Researcher: The binder covers a surface of helices and loops, rich in arginines and aromatic side chains, on a flavin reductase like domain-containing protein from Anaerolineae.

The target sequence is: MDLKPIGFSKLVINPQDLIDRQALVLTSGDFASHAFNAMTISWGLIGVLWNKPCMLVAVRPTRYTYTFMEASEDFTVCAFPAAYDRDVAYLGSHSGRYEDKIAQTQLTPIASAQAHAPCFAEAELVLECRKIYWSDLDPTHFLDAGIEANYPRKDYHRLYLGEIVALRAAERFIQKK

The starting minibinder is: GLTMSKEEIARYMRLAFQPGEVPTHLPDNDDPEIAERLAAILAKPEEEWTDEDFEFLESVINMMR

Here is the predicted structure of the unmutated complex.
Amino acid sequence: MDLKPIGFSKLVINPQDLIDRQALVLTSGDFASHAFNAMTISWGLIGVLWNKPCMLVAVRPTRYTYTFMEASEDFTVCAFPAAYDRDVAYLGSHSGRYEDKIAQTQLTPIASAQAHAPCFAEAELVLECRKIYWSDLDPTHFLDAGIEANYPRKDYHRLYLGEIVALRAAERFIQKK
Amino acid sequence: GLTMSKEEIARYMRLAFQPGEVPTHLPDNDDPEIAERLAAILAKPEEEWTDEDFEFLESVINMMR
């Protein structure tokens, strides 16, 4: 099924199915210079803020991808068909700091339409995001005390808001006319 | 208690690690005790995993998120 470029208003998703169950691959860096890394994310938000379509992603400062997110002006977020579930799980459970972890998968980095970060040929949903805001989670603001249990090593995520500047999707994600 | 079902946790582990793989660390986490405990659980057949093993495995998954 070929991907089609669409406007955000045509995107149809179930957020829990997409973000939590299917999971997503966050990629940052620069495709042209071959300096990029990817990691699996399953916590995030997709919506509208400041009259912009936005993708919120969260990265622990200990992860290798964090250094790419900090150095880059953009990132991509991709979803994959179920046939790639093992590849997606691999990117979440292994570090690019010690190996070329993308080369251990069946996923093929390719140039994005607008972002410097690559996307993947096998993706069924591609969000190209311009980084427009970041914030560090402050544990003194956790109003649900149970949230702290996610941070036994005090490695609170940095949140990144990206404006979605290009969106390509398989038919199942596209609202019909 | 668990947020994920035992089957969901087991499926995650089967997808994330190859059979016989001995993890030496979580991604960008150098704590050897976590890696050793994870490796010990993965060395057992899934039918031998205890409730405490499943609770630990879920905590490992959350550390990688």

What kind of evidence do we have?

Modeller: Every structure and outcome here comes from a prediction, and nothing about binding has been measured.

Researcher: The first round is A16Q, in the binder's first helix. The backbone of Ala16 hydrogen-bonds to the target's Ser93. What happens?

Modeller: The replacement is predicted to weaken binding. Gln16 hydrogen-bonds to Ser93 and rests against it and the target's Ala89, but binder Leu15 loses target Arg86, and binder Phe17 and Glu21 both lose target His94. The longer side chain probably displaces its neighbours.

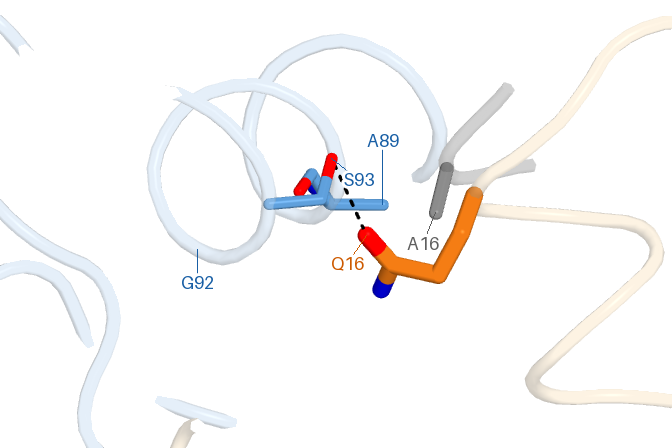
A16Q beside target Ala89, Gly92 and Ser93, with the old side chain gray, the new one orange and target residues blue. Dashes in these pictures mark polar contacts in a single prediction; the text counts only contacts that most of the models share.

Researcher: What about L15A? Leu15, in the same helix, lies against the target's Asp85 and Arg86.

Modeller: It is predicted to destabilize the complex. Ala15 only grazes those residues and Ala89, and binder Arg11 loses its salt bridge to Asp85. Leucine's bulk seems to help seat this helix.

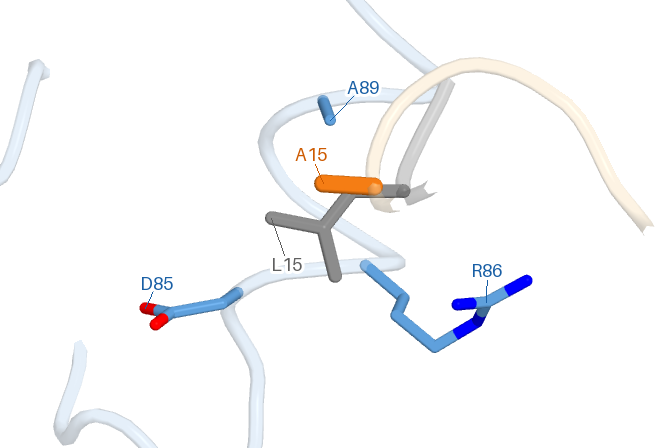
L15A with target Asp85, Arg86 and Ala89.

Researcher: Next is M63D, in the third helix, where Met63 makes a backbone hydrogen bond to target Arg60.

Modeller: Predicted binding is about the same. Asp63 forms a salt bridge with target Arg153 and a backbone bond to target Arg63, but sits near the target's negative Asp155. Binder Pro27, Asp28 and Met64 each lose a contact with Arg63, while binder Asp30 gains a hydrogen bond to target Tyr98. The gains and losses may cancel.

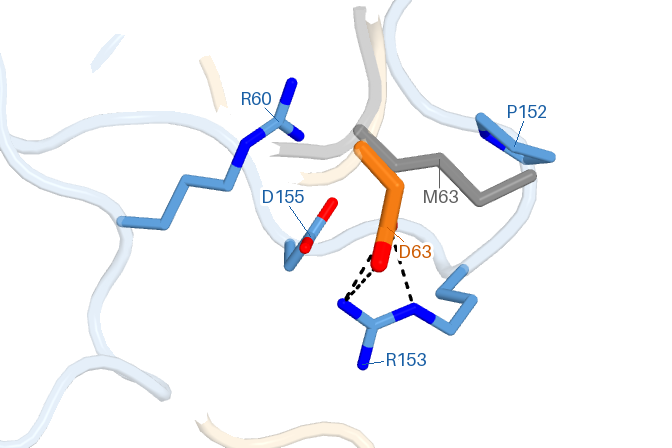
M63D among target Arg60, Pro152, Arg153 and Asp155.

Researcher: And M64L? Met64 touches target Ser93, and its backbone bonds to target Arg63.

Modeller: The predicted stability hardly moves. Leu64 keeps both contacts, and the Asp30 bond to Tyr98 appears again. Either hydrophobic side chain apparently serves, and the starting sequence remains the working design.

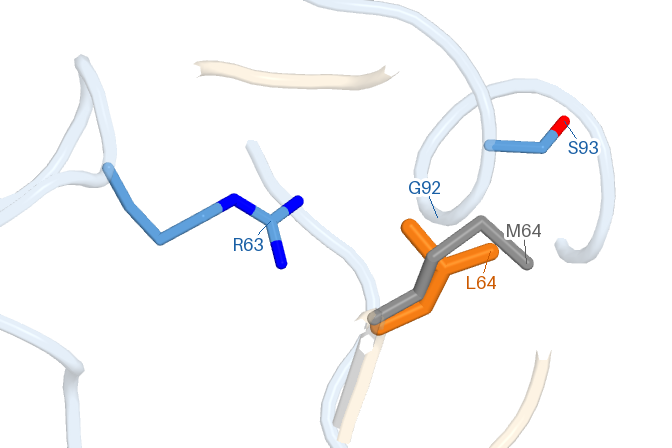
M64L near target Arg63, Gly92 and Ser93.

Researcher: H25G removes a side chain from a binder loop, where His25 leans on target Tyr98. How does it fare?

Modeller: This is predicted to strengthen binding, and it enters the working design. Gly25 makes no lasting contact, and binder Asp28 stops touching target Thr62, so the contacts don't explain the gain. Glycine may let the loop adopt a more comfortable shape.

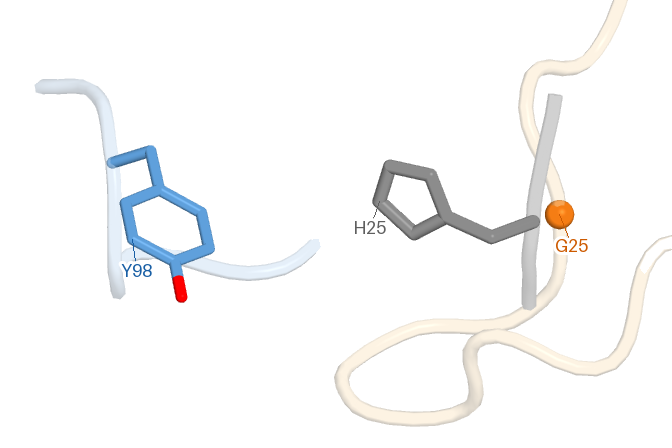
H25G beside target Tyr98.

Researcher: On that background comes E21P. Glu21 is a loop residue that hydrogen-bonds to target His94.

Modeller: The complex is predicted to be about as stable, so Glu21 stays. Pro21 has no persistent partner. Binder Leu15 gains a backbone bond to target Arg86 and Phe17 reaches target Ser93, while Ala16 loses its bond to that serine. The His94 hydrogen bond looks dispensable, perhaps because nearby contacts adjust.

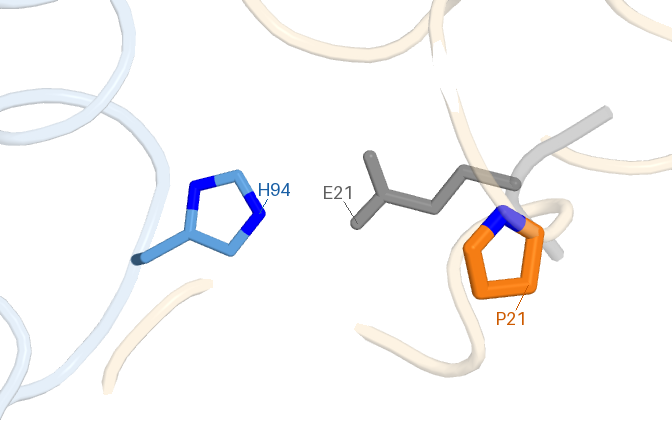
E21P beside target His94.

Researcher: What does E8Q do? Glu8, in the first helix, has no regular contact with the target.

Modeller: It leaves predicted binding essentially unchanged. Gln8 finds no partner either, so this charge probably matters little.

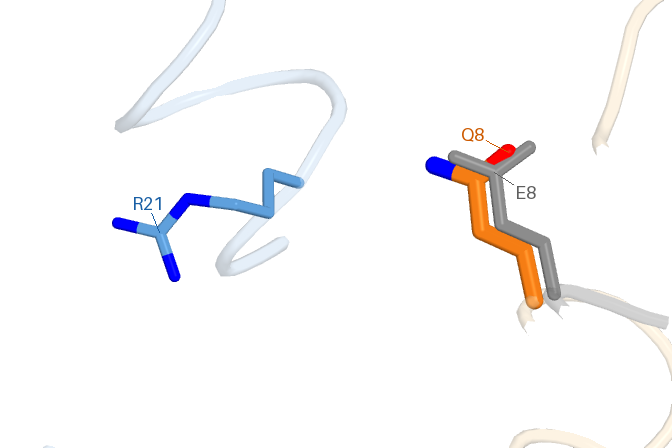
E8Q with target Arg21.

Researcher: R11K alters the first-helix residue that forms a salt bridge with target Asp85.

Modeller: Again, no real difference is predicted. Lys11 keeps the positive charge but only brushes Asp85, which suggests that a firm bridge is optional.

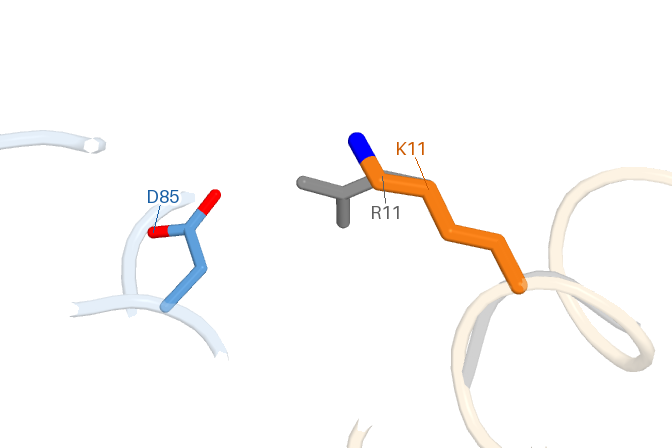
R11K opposite target Asp85.

Researcher: Then there is N62L, in the third helix. Asn62 bonds to target Arg60 through its backbone.

Modeller: The replacement is predicted to stabilize the complex and is carried forward. Leu62 keeps that bond and settles against the target's Trp43 and Asn150. Binder Ala16 also trades its Ser93 bond for contact with Ala89. A nonpolar side chain plausibly suits the tryptophan ring better than an amide does.

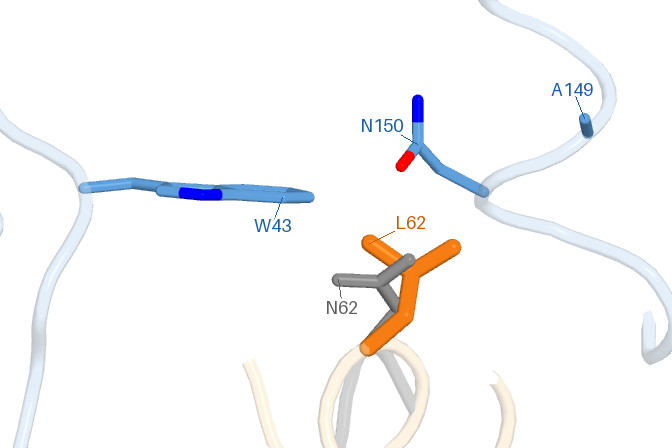
N62L near target Trp43, Ala149 and Asn150.

Researcher: How about F17Y? Phe17, just past the first helix, rests on target His94.

Modeller: Tyrosine is predicted to strengthen binding, so it joins Gly25 and Leu62 in the working design. Its ring still lies on His94, and binder Met63 now meets target Arg153. No hydrogen bond from the new hydroxyl to the target appears, so the cause is uncertain; a small shift in the binder's position could be responsible.

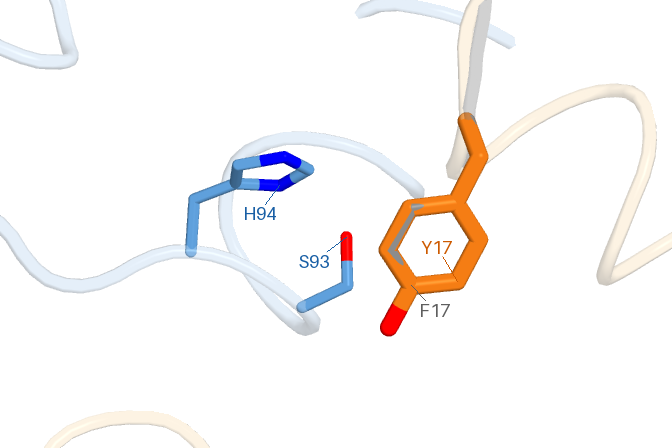
F17Y beside target Ser93 and His94.

Researcher: G25H puts the histidine back. At this stage Gly25 just skims target Ser93.

Modeller: The reversal is predicted to weaken binding. His25 regains Tyr98, Asp28 regains Thr62, and Asp30 bonds to Tyr98. However, binder Asp31 loses its salt bridge to target Arg153, and Met63 comes away from target Pro152 and Arg153. Glycine is favored in both backgrounds, possibly because reaching Tyr98 pulls the loop out of its preferred position.

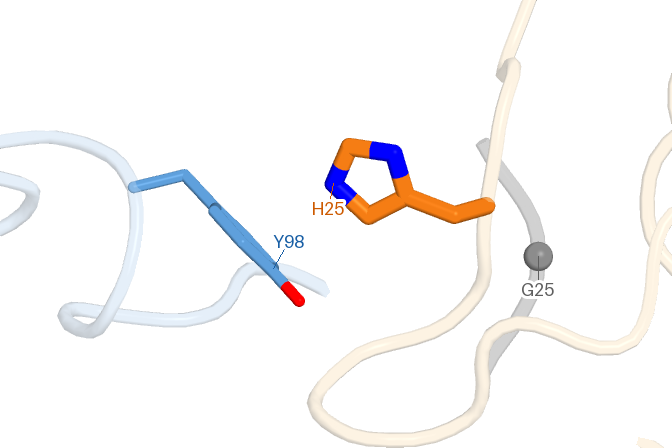
G25H next to target Tyr98.

Researcher: I34L is in the second helix, where Ile34 makes only glancing contact with target Arg153.

Modeller: Although conservative, it is predicted to destabilize the complex. Leu34 has no consistent target contact, and Met63 again loses Arg153. Isoleucine's branching may help organize the binder around that arginine.

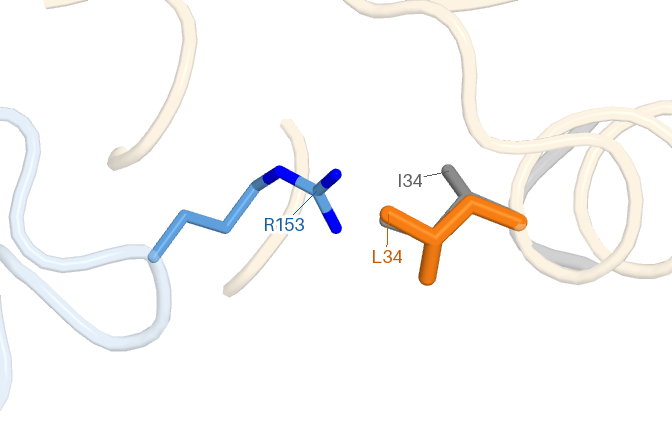
I34L near target Arg153.

Researcher: What about F54Y? Phe54, in the third helix, makes no sustained contact with the target.

Modeller: The prediction is much the same as for the working design. Tyr54 also stays clear of the target, so its hydroxyl presumably has little to influence.

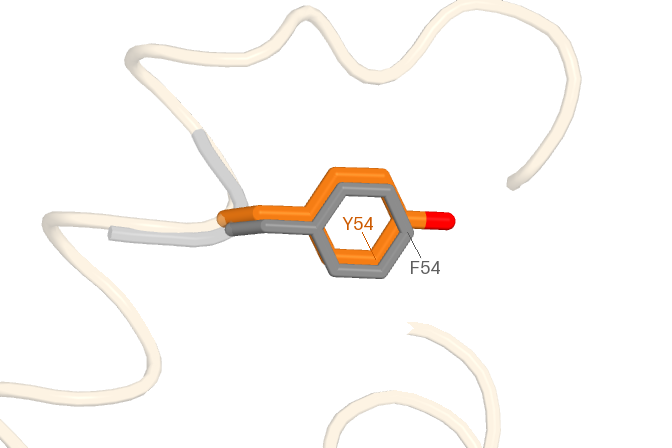
F54Y, with no target residue near enough to draw.

Researcher: Now D28W. In its loop, Asp28 forms salt bridges with the target's Arg63 and Arg97, hydrogen-bonds to Ser95 and the backbone of Tyr64, and nestles against Arg63 and Tyr64.

Modeller: This is predicted to weaken binding drastically. Trp28 loses that network and merely grazes the target's Thr62, Arg63 and Arg153. A small carboxylate can pair with both arginines and accept hydrogen bonds, whereas a neutral indole cannot, and it is probably too bulky to fit.

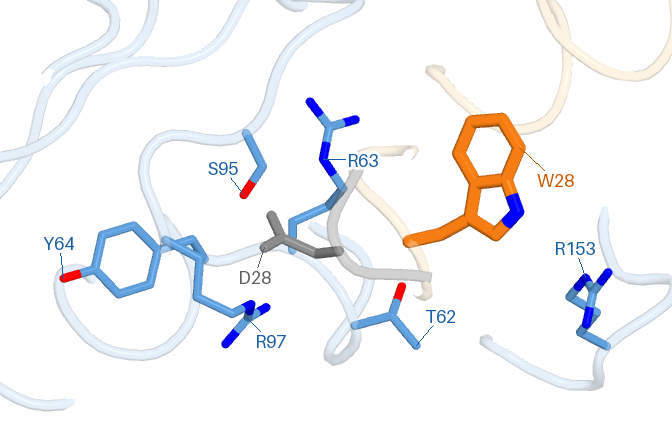
D28W among target Thr62, Arg63, Tyr64, Ser95, Arg97 and Arg153.

Researcher: And R14F? Arg14, in the first helix, makes a backbone hydrogen bond to target Arg86.

Modeller: Predicted stability holds level, and the replacement is not kept. Phe14 preserves the bond, likely because it needs no particular side chain, and binder Tyr12 gains contact with target Ala89.

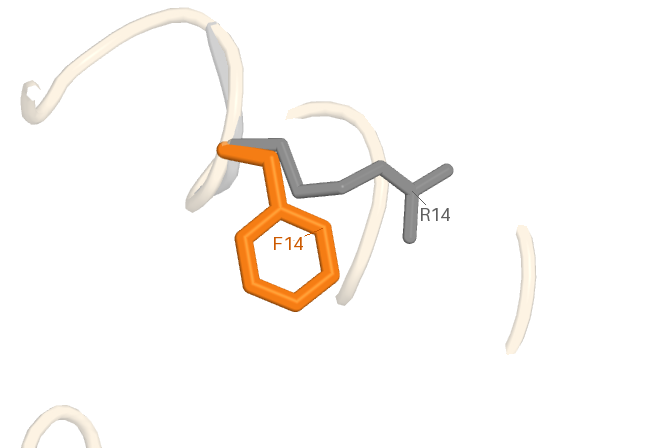
R14F, with no target residue within drawing range.

Researcher: Which design comes out best, and what does this target want?

Modeller: The best carries F17Y/H25G/N62L and is predicted to bind far more strongly than the start, with a confidently modelled interface.

Its sequence is: GLTMSKEEIARYMRLAYQPGEVPTGLPDNDDPEIAERLAAILAKPEEEWTDEDFEFLESVILMMR

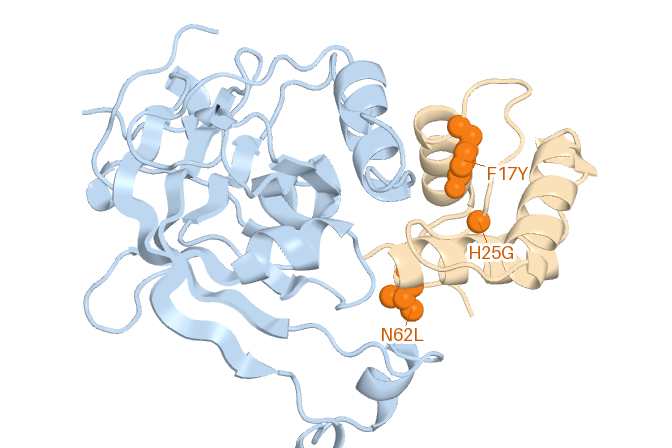
The whole final complex, with the target pale blue, the binder pale orange and side chains that differ from the start as orange spheres.

Above all, the predictions favor a small acidic residue at binder position 28, facing the target's Arg63 and Arg97. They also favor leucine's bulk at 15 against Asp85 and Arg86, tyrosine at 17 on His94, glycine at 25 and isoleucine at 34. Leucine is preferred to asparagine at 62, although its contacts with Trp43 and Asn150 do not persist in the final model.

Binder Asp31 and Met63 meet target Arg153, and two unfavorable replacements disturb that area. Binder Pro27, against target Arg63 and Ser93 to Ser95, and binder Arg65, at target Ser42, Trp43 and His157, also carry the interface but are never varied. Positions 8, 11, 14, 21, 54, 63 and 64 tolerate the replacements tried.

The predictions argue against a bulky neutral residue at 28, trimming 15 to alanine, lengthening Ala16 to glutamine, and reaching for target Tyr98 with histidine at 25.